A tyrosine flanked by acidic side chains marks the helical face at issue here, on a chorismate mutase from Cyanophyceae. The binder is a nanobody, numbered sequentially along its chain. Every structure and binding effect below is computed, and none is measured.

Target: MTVRAIRGATTATDDSAIAIQEATYELLDIIEARNHDVLYLPDVVSVIFSVTHDLRQIFPAATARHRPGWENIPLLDVQQMYVKQGLPKCIRCLIQFNTLDPALKVHHVYLHQAKGLRPDWG

Starting nanobody: QVQLVESGGGSVQPGGSLRLSCVVSGYTDDIEMMGWFRQVPGKGLEWVSGISLIGGLTYYADSVKGRFTISQDNAKNTVYLQMNSLKPEDTAMYYCAAADRFAFTESKYDYWGKGTQVTVSS

The predicted pose of the binder on its target:
């Protein structure tokens, strides 16, 4: 038994509750779709979201906990460390899950303006 | 240029069914989301359903969940809205729309069809 992780990132169009919800839903939908064969939600240990300081209207976890299968996943929202000229309006997530396969290939997901953060993990 | 043409509207009695079609043509490489909106005269637009073209996932407003089904046929460049168990309050002009990112709000949809009328009455 080992722990593996999937990293995701995206940007919201603005600092509104609906824009943060839309960006969070989209990111998680695509993560689950691209990792369909490896990600079993009951095996998820935790999910950490970070947001940049310019996204203040709603927690990404508030959107995520209502997703089918996410009801019992521990979720944590954190403030992204400020870095001068860092990517604005950015939502990042880290999904940690248990697996029996330490060589498992995961598909990290980077959307919209966040595509440049890890082009090598695309 | 992206063009959207709806069809399949008409008059039905309560409890009846209709299937709307939206044929998509033109340059579509950047389209991420297709949606259906509806409008009762004198009221604002209401988002009804959407399908994410990146992940293929489907979304529904609470008022139609369980009764309407959105789907797509990529070979025909067509998005469908199957409407079952229709109610008088479903009477509206229905619009197909497209966006270059995931969205539930009409202001984020850049391309619109001209609409097709659905009337549910005794």
């Amino acid at each position: 038994m080992t722990v593996r992780a999937i990293r995701g990132a995206t940007t919201a169009t603005d600092d509104s509750a609906i824009a943060i919800q839309e960006a969070t839903y989209e990111l998680l939908d695509i993560i689950e779709a691209r990792n369909h064969d490896v990600l079993y939600l009951p095996d998820v240990v935790s999910v950490i979201f970070s947001v940049t300081h310019d996204l203040r209207q709603i927690f990404p976890a508030a959107t995520a906990r209502h997703r089918p299968g996410w009801e019992n996943i521990p979720l944590l929202d954190v403030q992204q460390m400020y870095v001068k000229q860092g990517l604005p309006k950015c939502i990042r997530c880290l999904i940690q899950f248990n697996t029996l396969d330490p060589a498992l290939k995961v598909h990290h997901v980077y959307l919209h303006q966040a595509k440049g953060l890890r082009p090598d993990w695309g | 240029q992206v063009q959207l043409v709806e069809s399949g509207g008409g008059s039905v009695q309560p409890g009846g069914s209709l299937r709307l079609s939206c044929v998509v043509s033109g340059y579509t490489d950047d389209i991420e989301m297709m949606g259906w909106f509806r409008q009762v005269p004198g009221k604002g637009l209401e988002w009804v359903s959407g399908i994410s073209l990146i992940g293929g996932l489907t979304y529904y407003a609470d008022s139609v969940k369980g009764r309407f089904t959105i789907s797509q046929d990529n070979a025909k460049n067509t998005v469908y809205l199957q409407m079952n168990s229709l109610k008088p309050e479903d009477t509206a002009m229905y619009y197909c729309a497209a966006a270059d990112r995931f969205a539930f709000t009409e202001s984020k949809y850049d391309y619109w069809g001209k609409g097709t009328q659905v009337t549910v009455s005794s």

At the outset, the nanobody's CDR2 lies against target Asp29 and Ile30. Its CDR3 covers target Glu22, Tyr25 and Glu26 on the same helix and reaches Thr11 in a strand and Thr13 and His112 in loops. Each design mutates the incumbent, the best nanobody so far, and is compared with it.

The first design makes Asp100→Tyr and Phe102→Tyr in CDR3. Asp100 has no stable contact, while Phe102 rests on target Glu22, Tyr25 and Glu26. Modelled in complex, the variant is seemingly a stronger binder, and it becomes the incumbent. Tyr102 keeps that packing and extends to target Asp29, with a hydrogen bond. The added hydroxyl is a plausible reason, though Tyr100, which makes no stable contact, may help by removing a negative charge near an acidic surface.

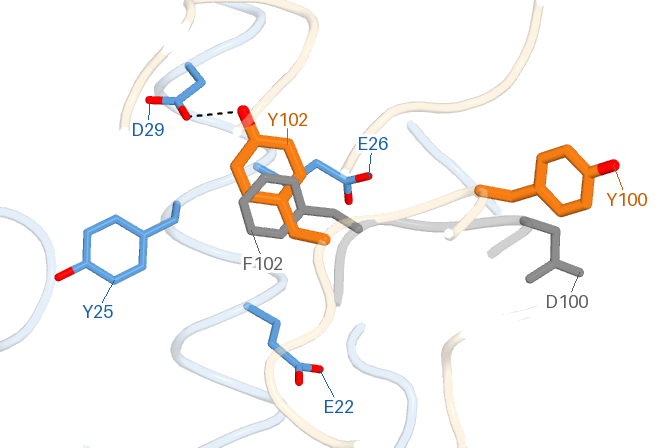
Phe102→Tyr and Asp100→Tyr by target Glu22, Tyr25, Glu26 and Asp29, with old side chains gray, new ones orange and target residues blue. Each close-up shows one of several predicted models, with close polar atoms joined by dashes; the discussion ignores those that don't recur across predictions.

Next come Tyr102→Phe and Lys108→Arg. Tyr102 bonds to target Asp29, and CDR3's Lys108 hydrogen-bonds to target Thr13 and forms salt bridges with Asp14 and Glu22. The model estimates that the pair diminishes binding, so the incumbent stays. Arg108 preserves those polar links, but Phe102 loses target Tyr25 and Asp29, and the binder's Tyr59 and Phe104 shed some packing. The missing hydroxyl is the likelier culprit.

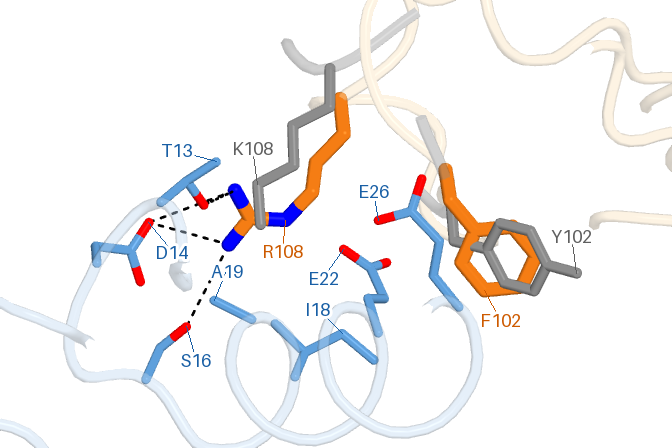
Lys108→Arg and Tyr102→Phe by target Thr13, Asp14, Glu22 and Glu26.

Another CDR3 design combines Arg101→Tyr with Ala103→Gln. Arg101 hydrogen-bonds to the backbone of target Thr11, lies against Thr13 and His112, and forms a salt bridge with Glu26; Ala103 only grazes target Glu22. The pair is predicted to weaken binding greatly and is dropped. The model finds no reliable way to dock it. Tyrosine cannot supply arginine's charge, which may be the problem, although the larger Gln103 could also interfere.

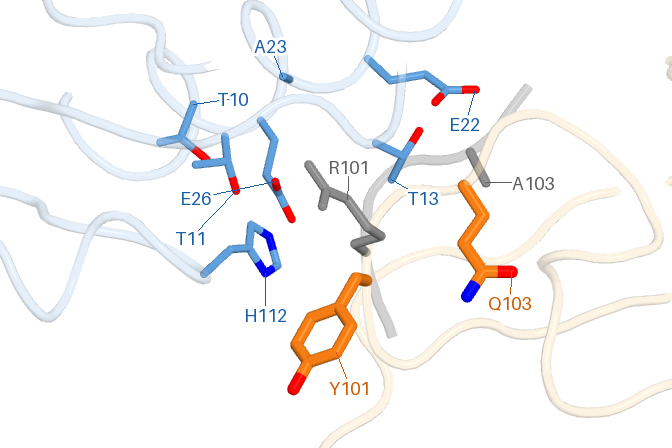
Arg101→Tyr and Ala103→Gln, overlaid on the incumbent's pose, by target Thr11, Thr13, Glu22 and Glu26.

Tyr59→Arg and Phe104→Tyr involve two loops. In CDR2, Tyr59 leans on target Tyr25 and hydrogen-bonds to Asp29. In CDR3, Phe104 covers target Ile18, Glu22 and Tyr25, with a backbone hydrogen bond to Glu22. The model says the interface becomes much weaker, and neither mutation is kept. With no dependable complex to inspect, one can only suspect the loss of a ring at 59 or an awkward hydroxyl at 104.

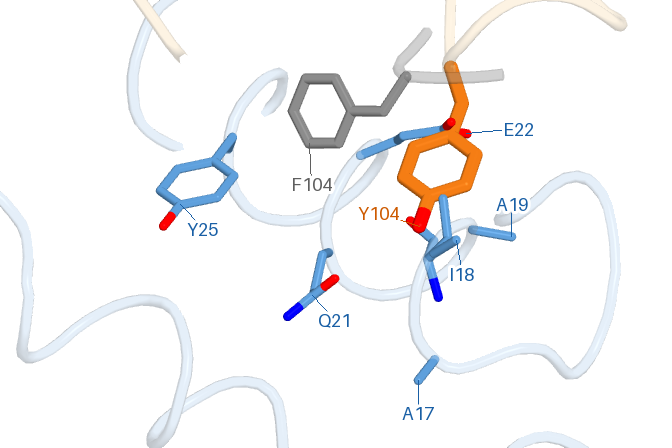
Phe104→Tyr, overlaid on the incumbent's pose, by target Ile18, Glu22 and Tyr25.

In CDR1, the mutations are Glu32→Asn and Met33→Phe. Glu32 sits close to the like-charged target Glu26, and Met33 makes no lasting contact. Should both be made, recognition of the target is expected to improve, so this is the new incumbent. Neither new residue holds a contact. Relief of charge repulsion is a reasonable inference, but an indirect effect of Phe33 cannot be excluded.

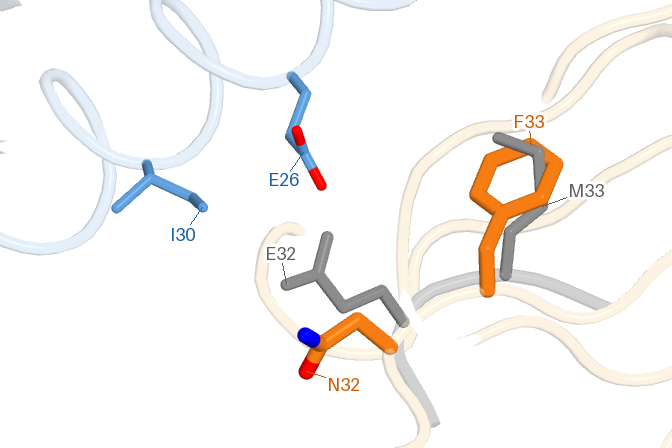
Glu32→Asn and Met33→Phe by target Glu26 and Ile30.

Back in CDR3, take Tyr102→Arg with Thr105→Met. Tyr102 spans the target helix from Glu22 to Asp29, hydrogen-bonding to Asp29 and, through backbone, to Glu26. Thr105 touches target Ile18. The modelled variant looks like a far weaker binder and is set aside. Its placement is uncertain. Arginine might seem suited to so many acids, but it probably cannot replace the ring's flat packing surface; Met105 may contribute too.

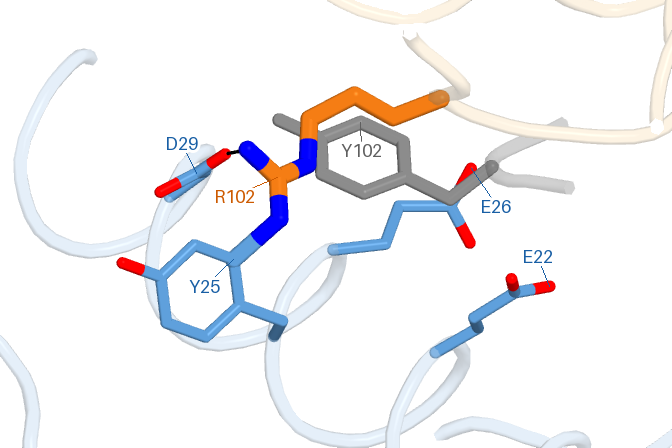
Tyr102→Arg by target Glu22, Tyr25, Glu26 and Asp29.

The next pair is Gly55→Val and Leu57→Ser in CDR2. Gly55 has no regular partner, and Leu57 presses against target Asp29. The model estimates a large boost in binding, and both mutations enter the incumbent. Val55 nestles against target Asp29, Ile30 and Ala33, while the binder's Ile54 gives up Ile30. Ser57 hydrogen-bonds to Asp29. The likely gain is better matching: a nonpolar group on a small hydrophobic patch and a hydroxyl beside a carboxylate, with their shares unresolved.

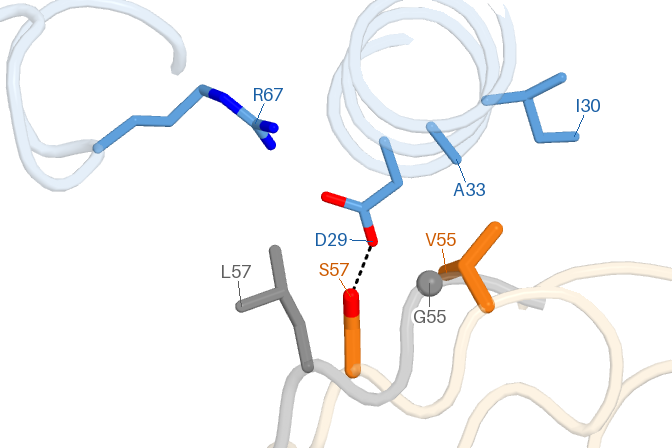
Gly55→Val and Leu57→Ser by target Asp29, Ile30 and Ala33.

Then come Tyr59→Asn and Arg101→Tyr, replacing a partner of target Tyr25 and Asp29 and a partner of target Thr11 and Glu26. The computation predicts sharply weakened binding, leaving the incumbent in place. No convincing arrangement emerges. Asparagine can hydrogen-bond but is probably too short to stand in for Tyr59, and position 101 again loses its charge.

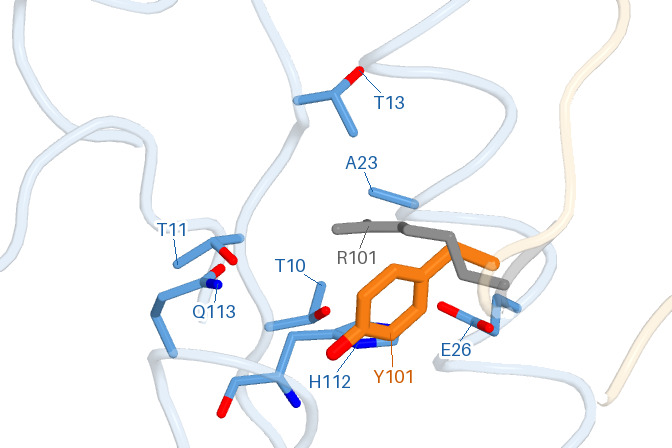
Arg101→Tyr, overlaid on the incumbent's pose, by target Thr11, Thr13, Glu26 and His112.

Tyr59→Leu with Arg101→Met puts nonpolar residues at the same positions, where the originals bond to target Asp29, Thr11 and Glu26. The model says this badly weakens the interface, so it is discarded. The complex cannot be placed with confidence. Neither new side chain can donate a hydrogen bond, which suggests that hydrophobic bulk is not enough for this pair of positions.

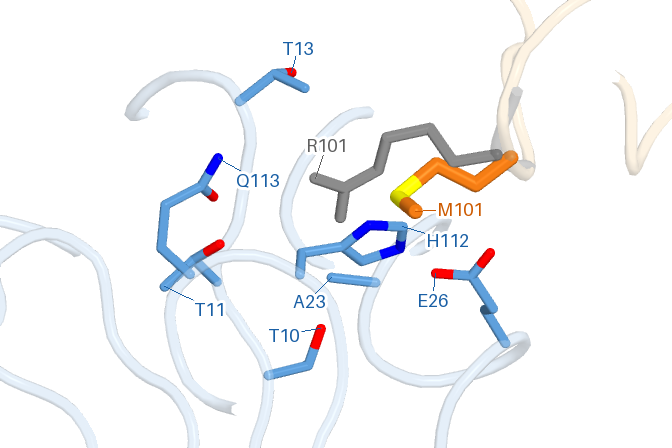
Arg101→Met, overlaid on the incumbent's pose, by target Thr11, Thr13, Glu26 and His112.

Arg101→His and Tyr102→Asn change neighbors that both engage target Glu26 and between them reach Thr11 and Asp29. With these made, recognition is expected to deteriorate severely, and the incumbent stands. There is no trustworthy binding geometry. Histidine is shorter than arginine and mostly neutral, and asparagine offers little packing surface, so both may fall short.

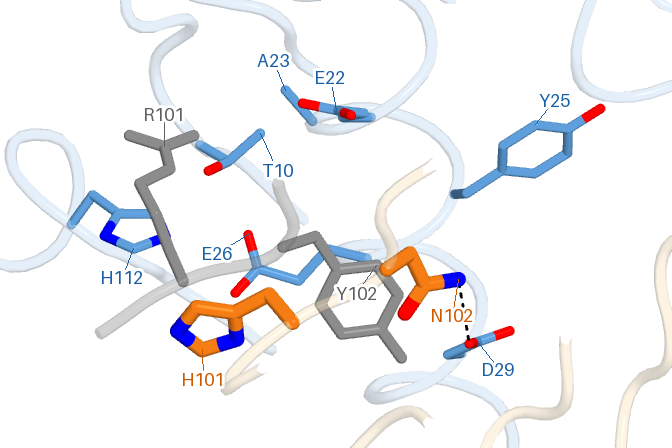
Tyr102→Asn and Arg101→His by target Glu22, Tyr25, Glu26 and Asp29.

Now consider Arg101→Tyr with Lys108→Gln. Arg101 pairs with target Glu26, and Lys108 with target Asp14 and Glu22. In the model this variant appears to bind far more weakly, and it is not retained. It settles into no clear position, plausibly because CDR3 has lost the positive charges that complement those acids. The cost of Gln108 alone is unknown.

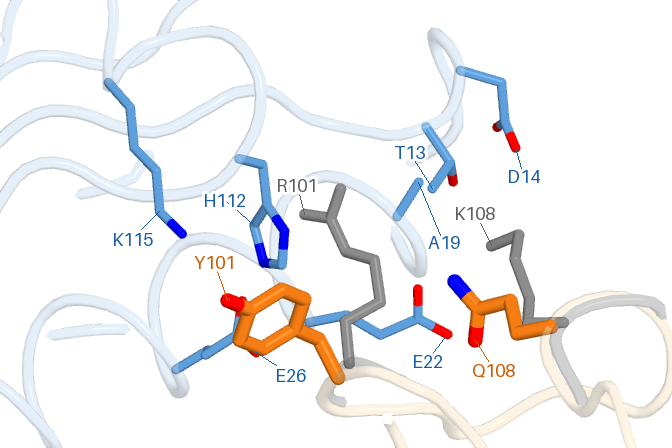
Arg101→Tyr and Lys108→Gln, overlaid on the incumbent's pose, by target Asp14, Glu22 and Glu26.

Tyr59→Phe and Arg101→Gln alter the groups that bond to target Asp29, Thr11 and Glu26. The model estimates diminished binding, and the incumbent carries on. Phe59 still rests on target Tyr25 but has no bond to Asp29, while Gln101 merely brushes target Thr13, Glu26 and His112. The binder's Ile54 regains target Ile30 as Val55 leaves Ala33. The complex can evidently form in the model without Arg101, and the missing polar bonds probably explain the deficit.

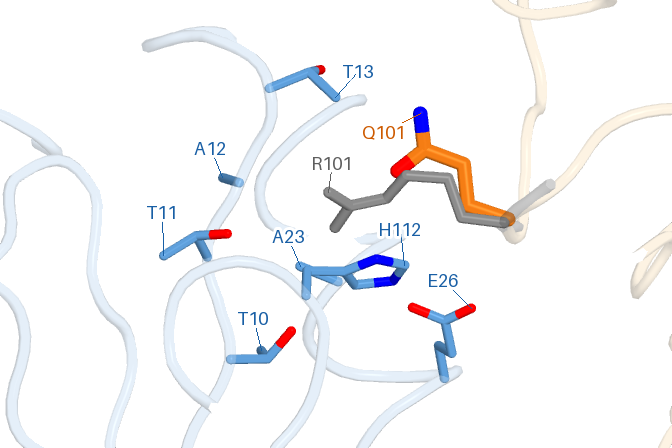
Arg101→Gln by target Thr11, Thr13, Glu26 and His112.

Arg101→Asn and Tyr102→Ile replace the salt bridge to target Glu26 and the ring lying along the helix. Binding is predicted to fall steeply, so both are rejected. The docking is too uncertain to read contacts from. Presumably asparagine lacks the reach and charge, while branched isoleucine imitates neither the ring nor its hydroxyl.

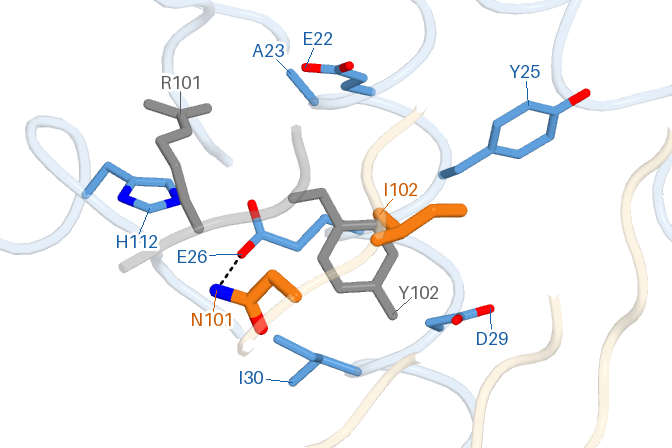
Tyr102→Ile and Arg101→Asn by target Glu22, Tyr25, Glu26 and Asp29.

Arg101→Gln returns, now with Phe104→Tyr. Arg101 links target Thr11 and Glu26, and Phe104 lies on target Glu22 and Tyr25. The model says the interface is greatly weakened, and nothing is carried forward. No credible complex results. Since Gln101 does dock when paired with Phe59, suspicion falls on the added hydroxyl at 104, although that mutation is not tested alone.

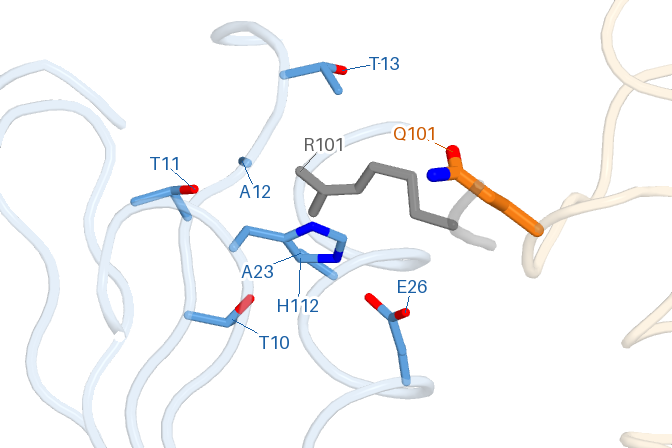
Arg101→Gln by target Thr11, Thr13, Glu26 and His112.

Tyr102→Arg and Phe104→Leu exchange the CDR3 rings that share target Glu22 and Tyr25. Should both be made, recognition is predicted to deteriorate markedly, so the incumbent is unchanged. The model cannot settle on a bound orientation. Losing both rings likely removes much of the surface that seats the loop on the helix.

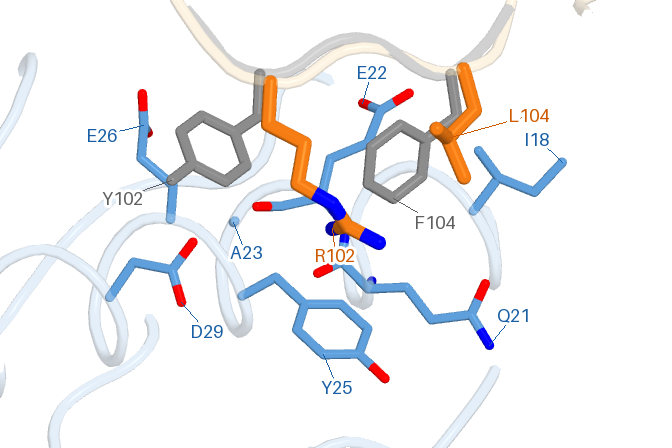
Tyr102→Arg and Phe104→Leu, overlaid on the incumbent's pose, by target Glu22, Tyr25, Glu26 and Asp29.

Next are Arg101→Trp and Thr105→His, where the old residues bond to target Thr11 and Glu26 and touch target Ile18, respectively. The modelled variant seems a much weaker binder and is passed over. Trp101 packs along target Thr11, Ala12, Thr13 and His112 without the backbone hydrogen bond or salt bridge, and His105 only skims target Ile18 and Glu22. Broad packing apparently does not make up for those losses.

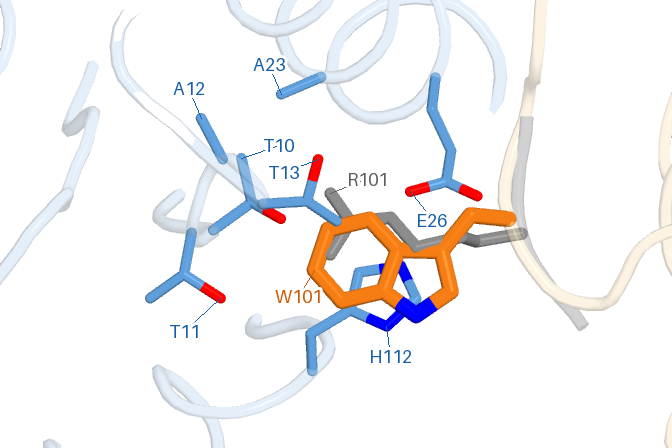
Arg101→Trp by target Thr11, Ala12, Thr13, Glu26 and His112.

Asn32→Lys is paired with Tyr102→Phe. Asn32 has no stable contact, while Tyr102 packs along the helix and bonds to target Asp29. The model estimates heavily diminished binding, and the incumbent remains. Lys32 finds no partner despite the nearby acids. Phe102 keeps most of the packing and the backbone bond to target Glu26, but loses Glu22 and the Asp29 hydrogen bond. That again points to the hydroxyl, though the contacts may not explain so large a drop.

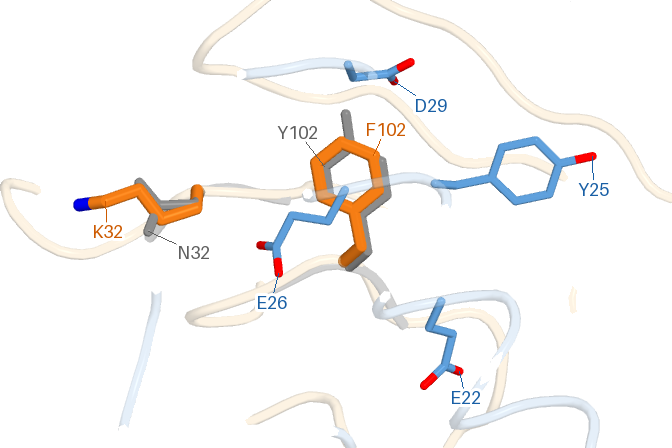
Tyr102→Phe and Asn32→Lys by target Glu22, Tyr25, Glu26 and Asp29.

Ser57→Asp comes with Tyr100→Lys. Ser57 hydrogen-bonds to target Asp29, and Tyr100 just grazes target His112. The pair is predicted to weaken binding substantially and is not adopted. Lys100 is as marginal as its predecessor, but Asp57 sets a negative charge against Asp29, and the binder's Val55 loses its contact there. Trading a hydrogen bond for repulsion is the probable cause.

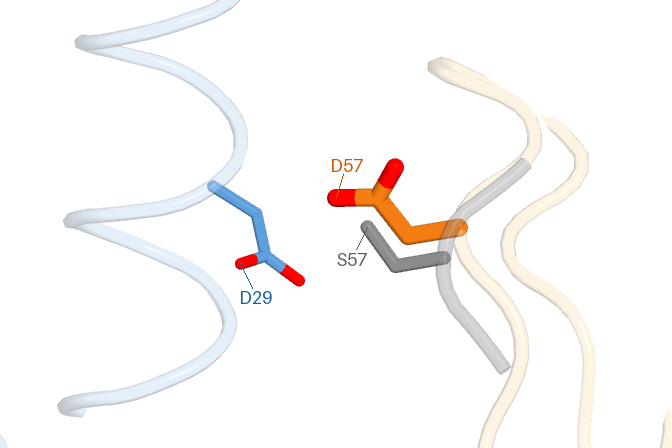
Ser57→Asp by target Asp29.

The best design overall is therefore the seventh, carrying Glu32→Asn, Met33→Phe, Gly55→Val, Leu57→Ser, Asp100→Tyr and Phe102→Tyr. It is predicted to bind far better than the start, with a confidently modelled interface.

Final nanobody: QVQLVESGGGSVQPGGSLRLSCVVSGYTDDINFMGWFRQVPGKGLEWVSGISLIVGSTYYADSVKGRFTISQDNAKNTVYLQMNSLKPEDTAMYYCAAAYRYAFTESKYDYWGKGTQVTVSS

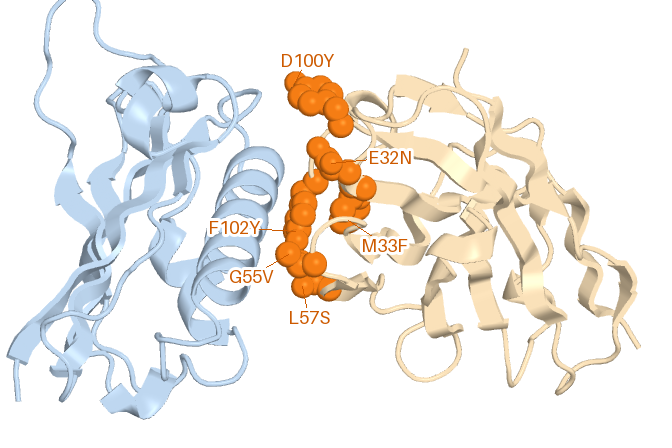
The whole final complex, with the target pale blue, the binder pale orange and side chains that differ from the start as orange spheres.

So what does this target want? The predictions favor hydrogen-bond donors around its Asp29, supplied by the binder's Ser57, Tyr59 and Tyr102, with a compact hydrophobe such as Val55 against target Ile30 and Ala33. They favor rings at binder positions 59, 102 and 104 around target Tyr25, with phenylalanine at 104, and Thr105 beside target Ile18. They also favor long, positive side chains in CDR3: Arg101 for target Glu26 and the Thr11 backbone, and Lys108 for target Thr13, Asp14 and Glu22.

The things to avoid, on this computed evidence, are acidic residues at binder positions 32 and 57, replacing Arg101, and stripping the hydroxyl or ring from Tyr59 or Tyr102. Adding positive charge indiscriminately is not favored either, since the designs introducing it at 32, 59, 100 or 102 all fare worse. Because the mutations come in pairs, each single-position preference remains an inference.